User: A tryptophan sits between two other aromatic residues at a site on a CdiI immunity protein domain-containing protein from Geodermatophilaceae. How does this nanobody meet it?

Target: MALSLIAEVEALLYRHDPVGINFGDNPDEYRPEAESIVARLPRARSVDDVLALVHEEFVYWFDEDIAGPADRYEDIARDVWAAWLARPSSAS

Starting nanobody: QVQLVESGGGLVQAEGSLRLSCLVSGDVSSIPLLGWYRQAPGKQREFVARINSKGVTAYADSVRGRFTISKDNSKKTLYLQMGSLQPEDTAVYYCRLFNYGDYWGQGTQVTVSS

Folding the sequences together gives this model.
């Protein structure tokens, strides 16, 4: 069974743990970030667009100091973009 | 060192309200991110709410619209106003500080009777 895109992004954010808040017992921690990222994905045209929006969302949710520089999110952006491109079509 | 102490838990009837407090003490110069978590018997600890240094709030779906996170920086206190409480909200509630270290309180029990 395929996870919803929000659930998939939530899980991959939790695995990457870019802000160090995965403590093993909080699997829904990145749900708000996943939701806001997925809401913006339809406007993305490249992995570079995804990198920018992911970093912007983390700065919004966590402040600049915790979120850190954009290049921290390069692997996340690639995984999110791949998940977006692999999503089932609207006919599914 | 940083210490977090929760208070305000207790027994309340369904549809009731409680306000939890979390006092942050110790060597804190800034508090960029604070949150509430809960753990019911036999379940994983789950996210409830977070608030960042600019006052941006995030909520778990299960509590959105019923709970409100807030803080008073002058009192170094984090709050969780819980309304429309239901038996499934029964849990130990923890506050958490996200900074250059990770800090948790001891927890406060909230029990919602039907």
């Amino acid at each position: 069974m395929a996870l919803s895109l929000i659930a998939e992004v939530e899980a991959l954010l939790y695995r990457h743990d870019p802000v160090g808040i995965n403590f093993g017992d909080n699997p829904d921690e990145y749900r708000p970030e996943a939701e806001s990222i997925v809401a913006r994905l339809p406007r993305a045209r490249s992995v570079d667009d995804v990198l920018a929006l992911v970093h912007e969302e983390f700065v919004y949710w966590f402040d600049e100091d915790i979120a850190g520089p954009a290049d921290r999110y390069e692997d996340i952006a690639r995984d999110v973009w791949a998940a977006w491109l692999a999503r089932p079509s609207s006919a599914s | 060192q940083v210490q977090l102490v929760e208070s305000g838990g207790g027994l309340v009837q369904a549809e009731g309200s409680l306000r939890l407090s979390c006092l942050v003490s110790g060597d804190v110069s800034s508090i960029p991110l604070l949150g509430w978590y809960r753990q019911a018997p036999g379940k994983q600890r789950e996210f409830v709410a977070r608030i960042n240094s600019k006052g941006v709030t995030a909520y778990a779906d299960s509590v959105r619209g019923r709970f409100t996170i807030s803080k008073d920086n002058s009192k170094k206190t984090l709050y969780l106003q819980m309304g429309s409480l239901q038996p499934e909200d029964t849990a130990v509630y923890y506050c958490r500080l996200f900074n250059y270290g990770d800090y948790w309180g001891q927890g406060t029990q909230v029990t919602v009777s039907s």

Advisor: All structures and binding effects here are computed predictions rather than measurements. Numbering runs sequentially along each chain, not by an antibody scheme.

The binder's CDR2 covers that tryptophan, target W61, and its neighbours Y60 and F62. CDR1 meets target F62 and I66, CDR3 lies against target I21 and F23, and the framework faces the target's acidic D25, D28 and E29. Each mutant is built on and compared with the baseline, the best design so far.

User: Does T57I/A58Y reduce the binder's hold?

Advisor: No, the predicted hold is about the same, so the baseline stays. In CDR2, either residue at 57 only grazes target W61. Y58 keeps alanine's packing against target P32 but loses W61. Elsewhere, a salt bridge and a like-charge pairing both disappear, perhaps offsetting each other.

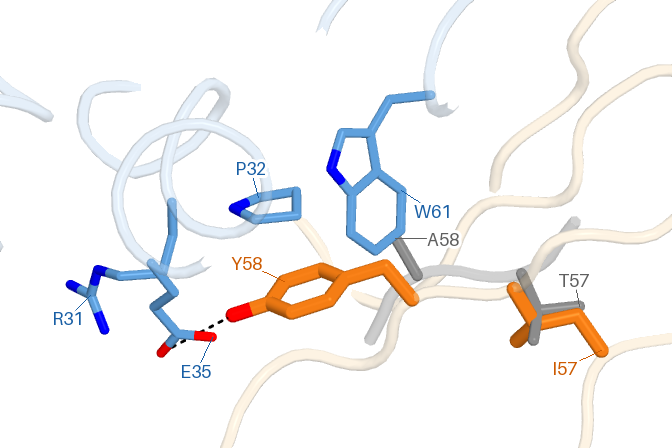
T57I/A58Y, with old side chains gray, new ones orange, and target R31, P32, E35 and W61 blue. In every panel, a dashed line is a polar contact in that particular model; the text goes by what most predictions agree on, which may be fewer bonds.

User: Weaker or stronger: the binder with Y59H?

Advisor: Stronger in the prediction, and Y59H joins the baseline. This CDR2 tyrosine has no stable target contact, and histidine only brushes target P32. The benefit may be indirect, since binder L33 gains packing with target I66, binder Y37 with target F23, and binder Q44 gains a hydrogen bond to target D25.

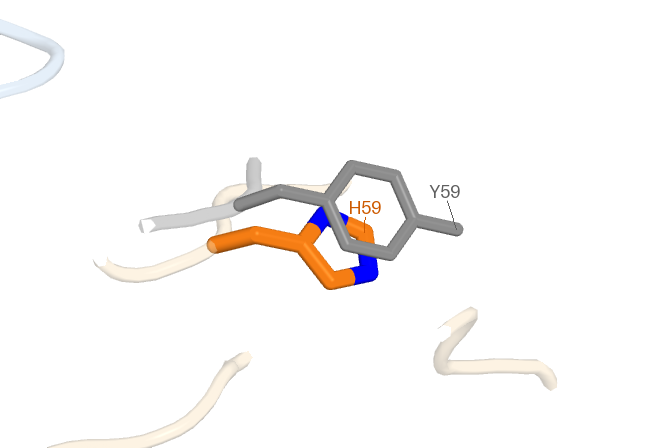
Y59H, with no target residue near enough to draw.

User: Does I31L/F98H weaken or strengthen the grip?

Advisor: Neither, the modelled grip is essentially unchanged, and the baseline stays. Position 31 in CDR1 makes no lasting contact either way. In CDR3, H98 keeps target I21 and trades packing on G20 for a hydrogen bond to the V19 backbone, while binder R96 loses its bond to the target's I21 backbone.

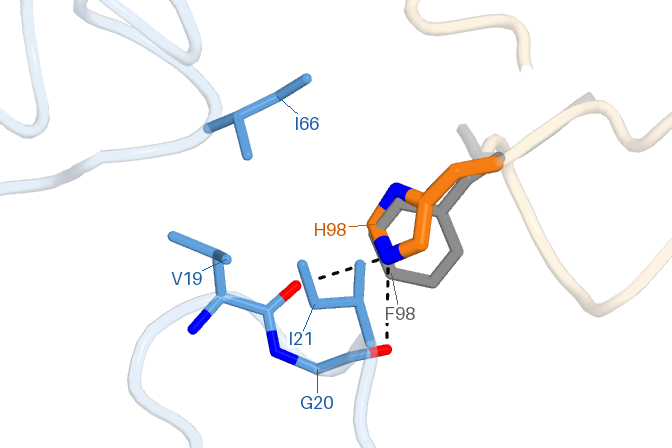
F98H beside target V19, G20, I21 and I66.

User: Is binding enhanced by D102T?

Advisor: No, predicted binding is diminished, so D102 stays. Threonine gives this CDR3 position new packing against target F23, but binder Q44, R45 and F47 lose contacts with target D25, F23 and D28, respectively. Those framework losses may outweigh the gain.

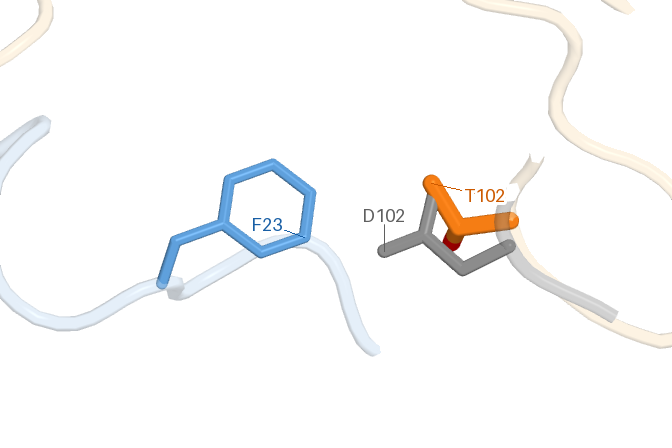
D102T beside target F23.

User: Does R96M loosen the hold?

Advisor: No, the computed hold becomes firmer, and R96M is carried forward. Methionine gives up this CDR3 arginine's hydrogen bond to the target's I21 backbone but still rests against F23, whose ring may prefer a nonpolar neighbour. Among other shifts, binder R45 gains a salt bridge to target D25, and binder Y100 a hydrogen bond to the target's D65 backbone.

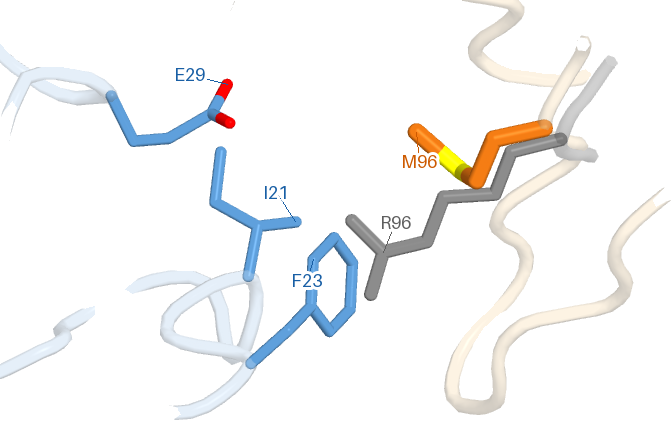
R96M with target I21, F23 and E29.

User: Weaker or stronger with D102Y?

Advisor: Weaker, as modelled, so the edit is dropped. Aspartate touches only target F23, whereas tyrosine adds packing and backbone hydrogen bonds at G20 and I21. Binder F98 loses those same two residues, suggesting that the rings compete for one stretch of loop.

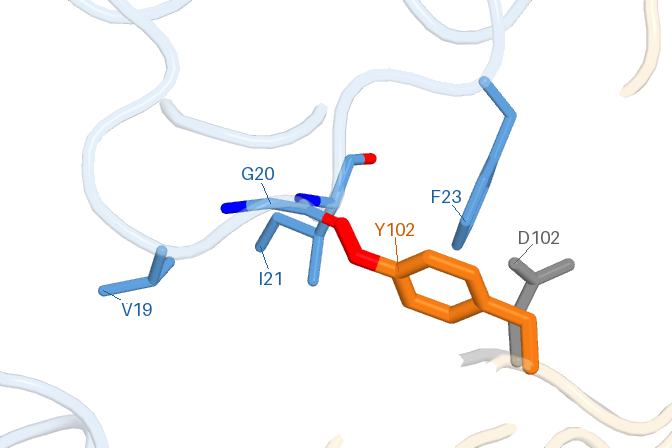
D102Y with target V19, G20, I21 and F23.

User: Does S53T/F98D weaken or strengthen the grip?

Advisor: It greatly weakens the predicted grip, and neither edit is kept. T53 in CDR2 preserves serine's hydrogen bond to target D63, but D98 loses all the ring's packing on target V19, G20, I21 and I66. A charge facing that nonpolar patch is the likelier cause, though the edits are not separated.

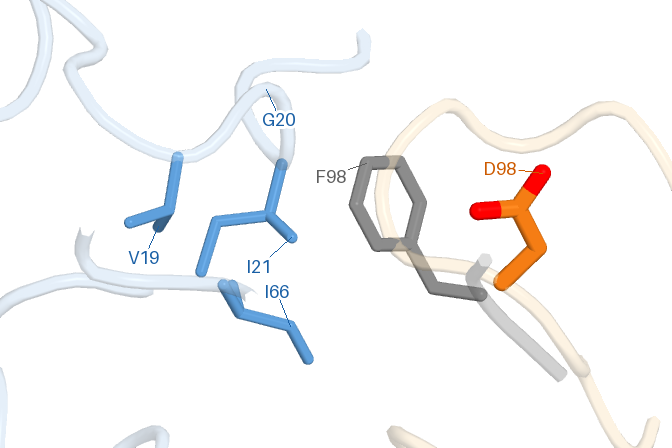
F98D with target V19, G20, I21 and I66.

User: Does N52T enhance binding?

Advisor: No, computed binding is diminished, so N52 remains. This CDR2 asparagine hydrogen bonds to the backbone of target Y60 and W61 and lies against W61 and F62. Threonine keeps only the F62 contact, probably lacking the reach and geometry for those bonds.

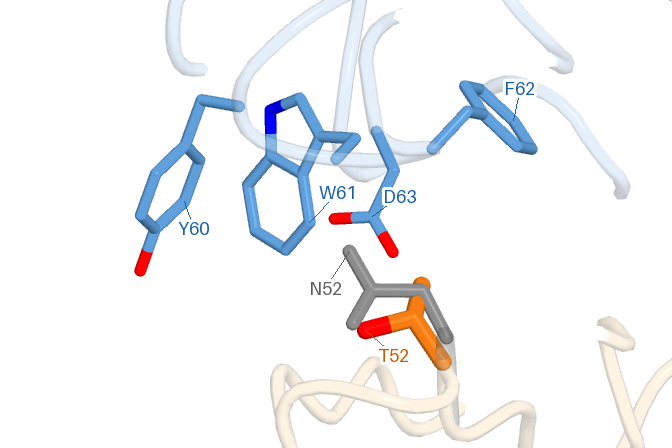
N52T with target Y60, W61, F62 and D63.

User: On the present baseline, does I31L/F98H reduce the hold?

Advisor: No, the predicted hold becomes firmer, and both edits enter the baseline. L31 still has no stable contact. H98 swaps packing on target V19 for a hydrogen bond to its backbone while retaining G20, I21 and I66. The pair is neutral alongside binder R96, so its benefit appears to depend on M96, but neither edit can be credited alone.

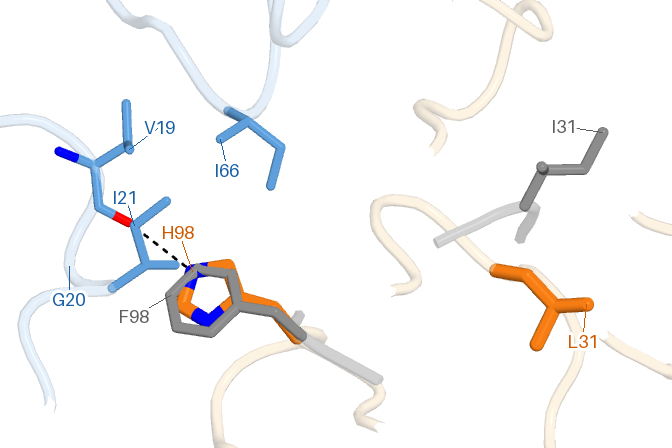
I31L/F98H with target V19, G20, I21 and I66.

User: Weaker or stronger with D102T now?

Advisor: Neither, by prediction, so D102 stays. Both side chains touch target F23, although binder M96 loses that contact in the mutant. The earlier penalty for threonine seems to depend on the surrounding residues.

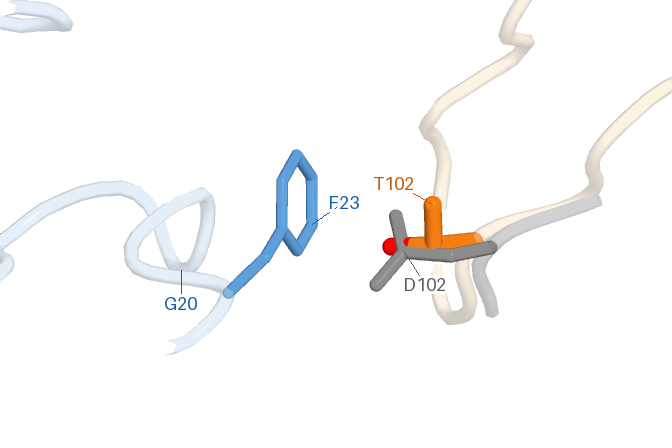
D102T with target G20 and F23.

User: Does V56M weaken or strengthen the grip?

Advisor: It weakens the modelled grip and is set aside. Valine in CDR2 contacts both target Y60 and W61, while methionine retains only Y60. The compact, branched side chain probably fits the pair better.

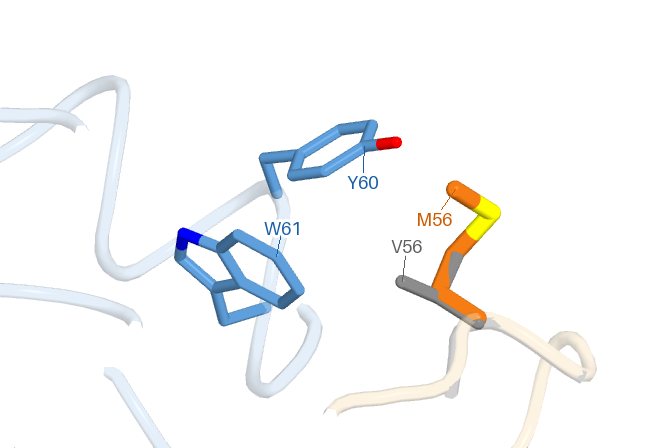
V56M beside target Y60 and W61.

User: Is binding enhanced by L33D?

Advisor: No, predicted binding falls sharply, so L33 stays. This CDR1 leucine rests against target F62, whereas aspartate loses that packing and sits near target D63, where like charges probably repel. Binder P32 also loses target I66, and binder R45 its salt bridge to target D25.

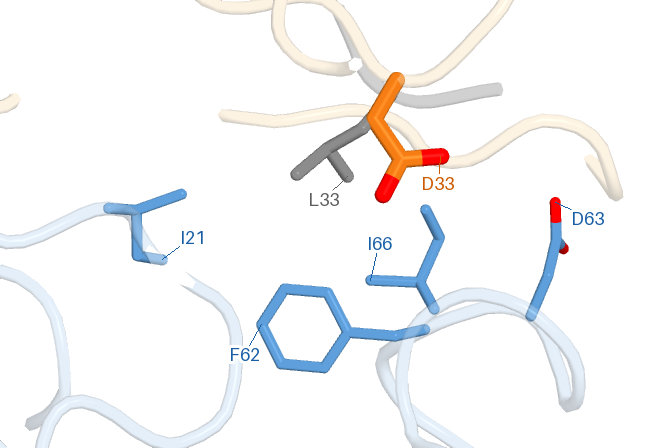
L33D with target I21, F62, D63 and I66.

User: Does S53G/V56A reduce the hold?

Advisor: Yes, the computed hold is reduced, and the baseline stands. Glycine removes the hydrogen bond to target D63, and alanine keeps target Y60 but loses W61. Either CDR2 loss, or both, could be responsible.

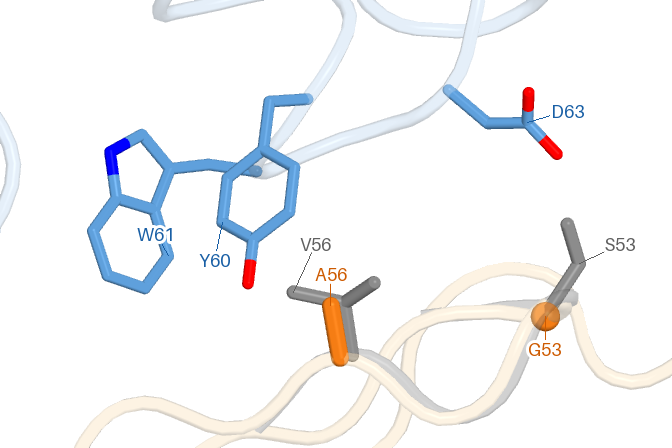
S53G/V56A with target Y60, W61 and D63.

User: Weaker or stronger with R50N?

Advisor: Far weaker in the prediction, so R50 is retained. This CDR2 arginine forms salt bridges with target E29 and E33, bonds to the E29 backbone, and lies against I21 and F62. Short, neutral asparagine presumably cannot replace that network, but the mutant cannot be placed reliably, so its contacts are unknown.

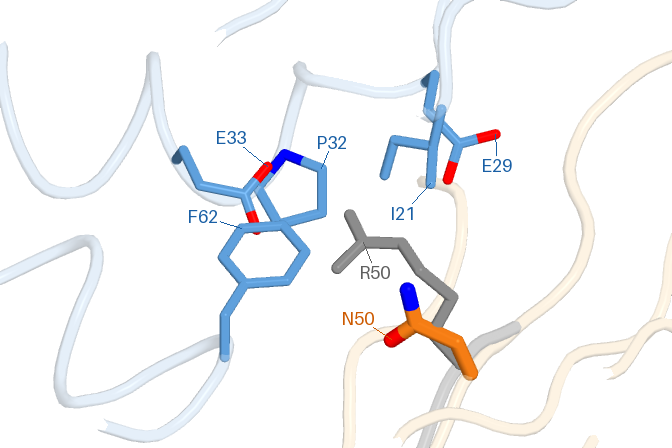
R50N laid onto the baseline's pose, with target I21, E29, P32, E33 and F62.

User: Does N52Y weaken or strengthen the grip?

Advisor: It severely weakens the expected grip, and N52 stays. No dependable binding arrangement emerges for this mutant. Plausibly, a bulky ring cannot reproduce the amide's hydrogen bonds to the backbone of target Y60 and W61.

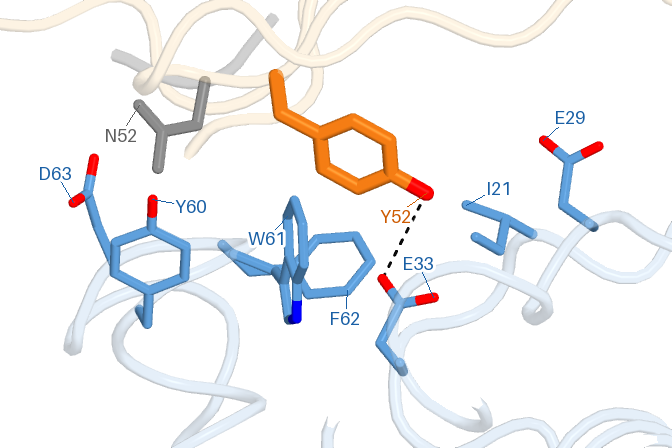
N52Y with target I21, E29, E33 and Y60 through D63.

User: Does N52I enhance binding?

Advisor: No, modelled binding is diminished, leaving the baseline as it is. Isoleucine touches target F62 and D63 but loses asparagine's backbone bonds, and binder S53 loses its bond to target D63. Nonpolar packing seems a poor substitute here.

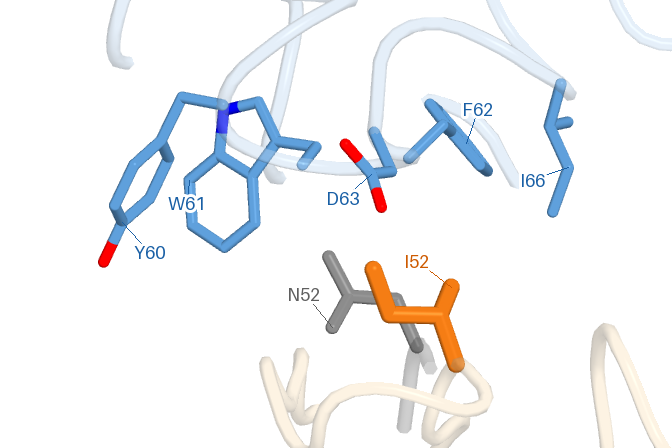
N52I with target Y60, W61, F62, D63 and I66.

User: Does A58W reduce the hold?

Advisor: Yes, the predicted hold is greatly reduced, so A58 stays. Tryptophan touches target P32 and W61 as alanine does, but binder F47 loses target P32 and binder R50 loses target I21. Since tyrosine is tolerated in T57I/A58Y, the trouble may be how the larger double ring disturbs its neighbours.

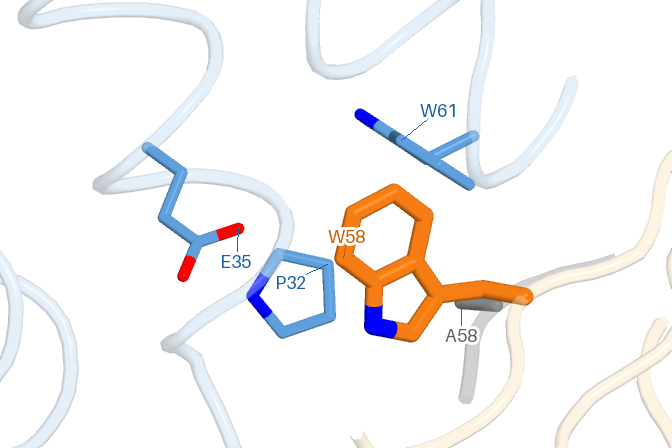
A58W with target P32, E35 and W61.

User: Which design is best overall?

Advisor: The one carrying I31L/Y59H/R96M/F98H. It is predicted to bind far better than the starting nanobody, with a confidently modelled interface.

Final nanobody: QVQLVESGGGLVQAEGSLRLSCLVSGDVSSLPLLGWYRQAPGKQREFVARINSKGVTAHADSVRGRFTISKDNSKKTLYLQMGSLQPEDTAVYYCMLHNYGDYWGQGTQVTVSS

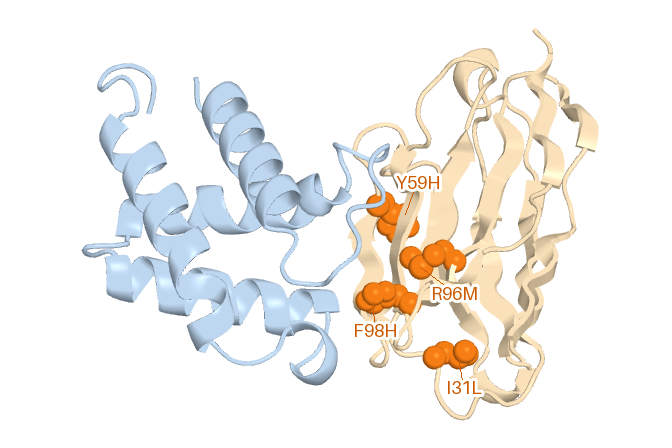
The whole final complex, with the target pale blue, the binder pale orange and side chains that differ from the start as orange spheres.

User: What does this target want from a binder?

Advisor: The predictions favor a CDR2 with a long, positive R50 for target E29 and E33, an N52 amide for the backbone of target Y60 and W61, and a compact V56 against those two residues. A hydroxyl at binder 53 keeps the bond to target D63, and binder H59 seems to help indirectly.

In CDR1 and CDR3, they favor uncharged side chains against the nonpolar patches: binder L33 on target F62, binder M96 on target F23, and binder H98, together with L31 and M96, along target V19 to I21.

They disfavor aspartate at binder 33 and probably 98, tryptophan at 58, tyrosine at 102, and trading away the polar bonds of R50 or N52. Extra contacts appear to be worth little when neighbouring residues lose theirs in return.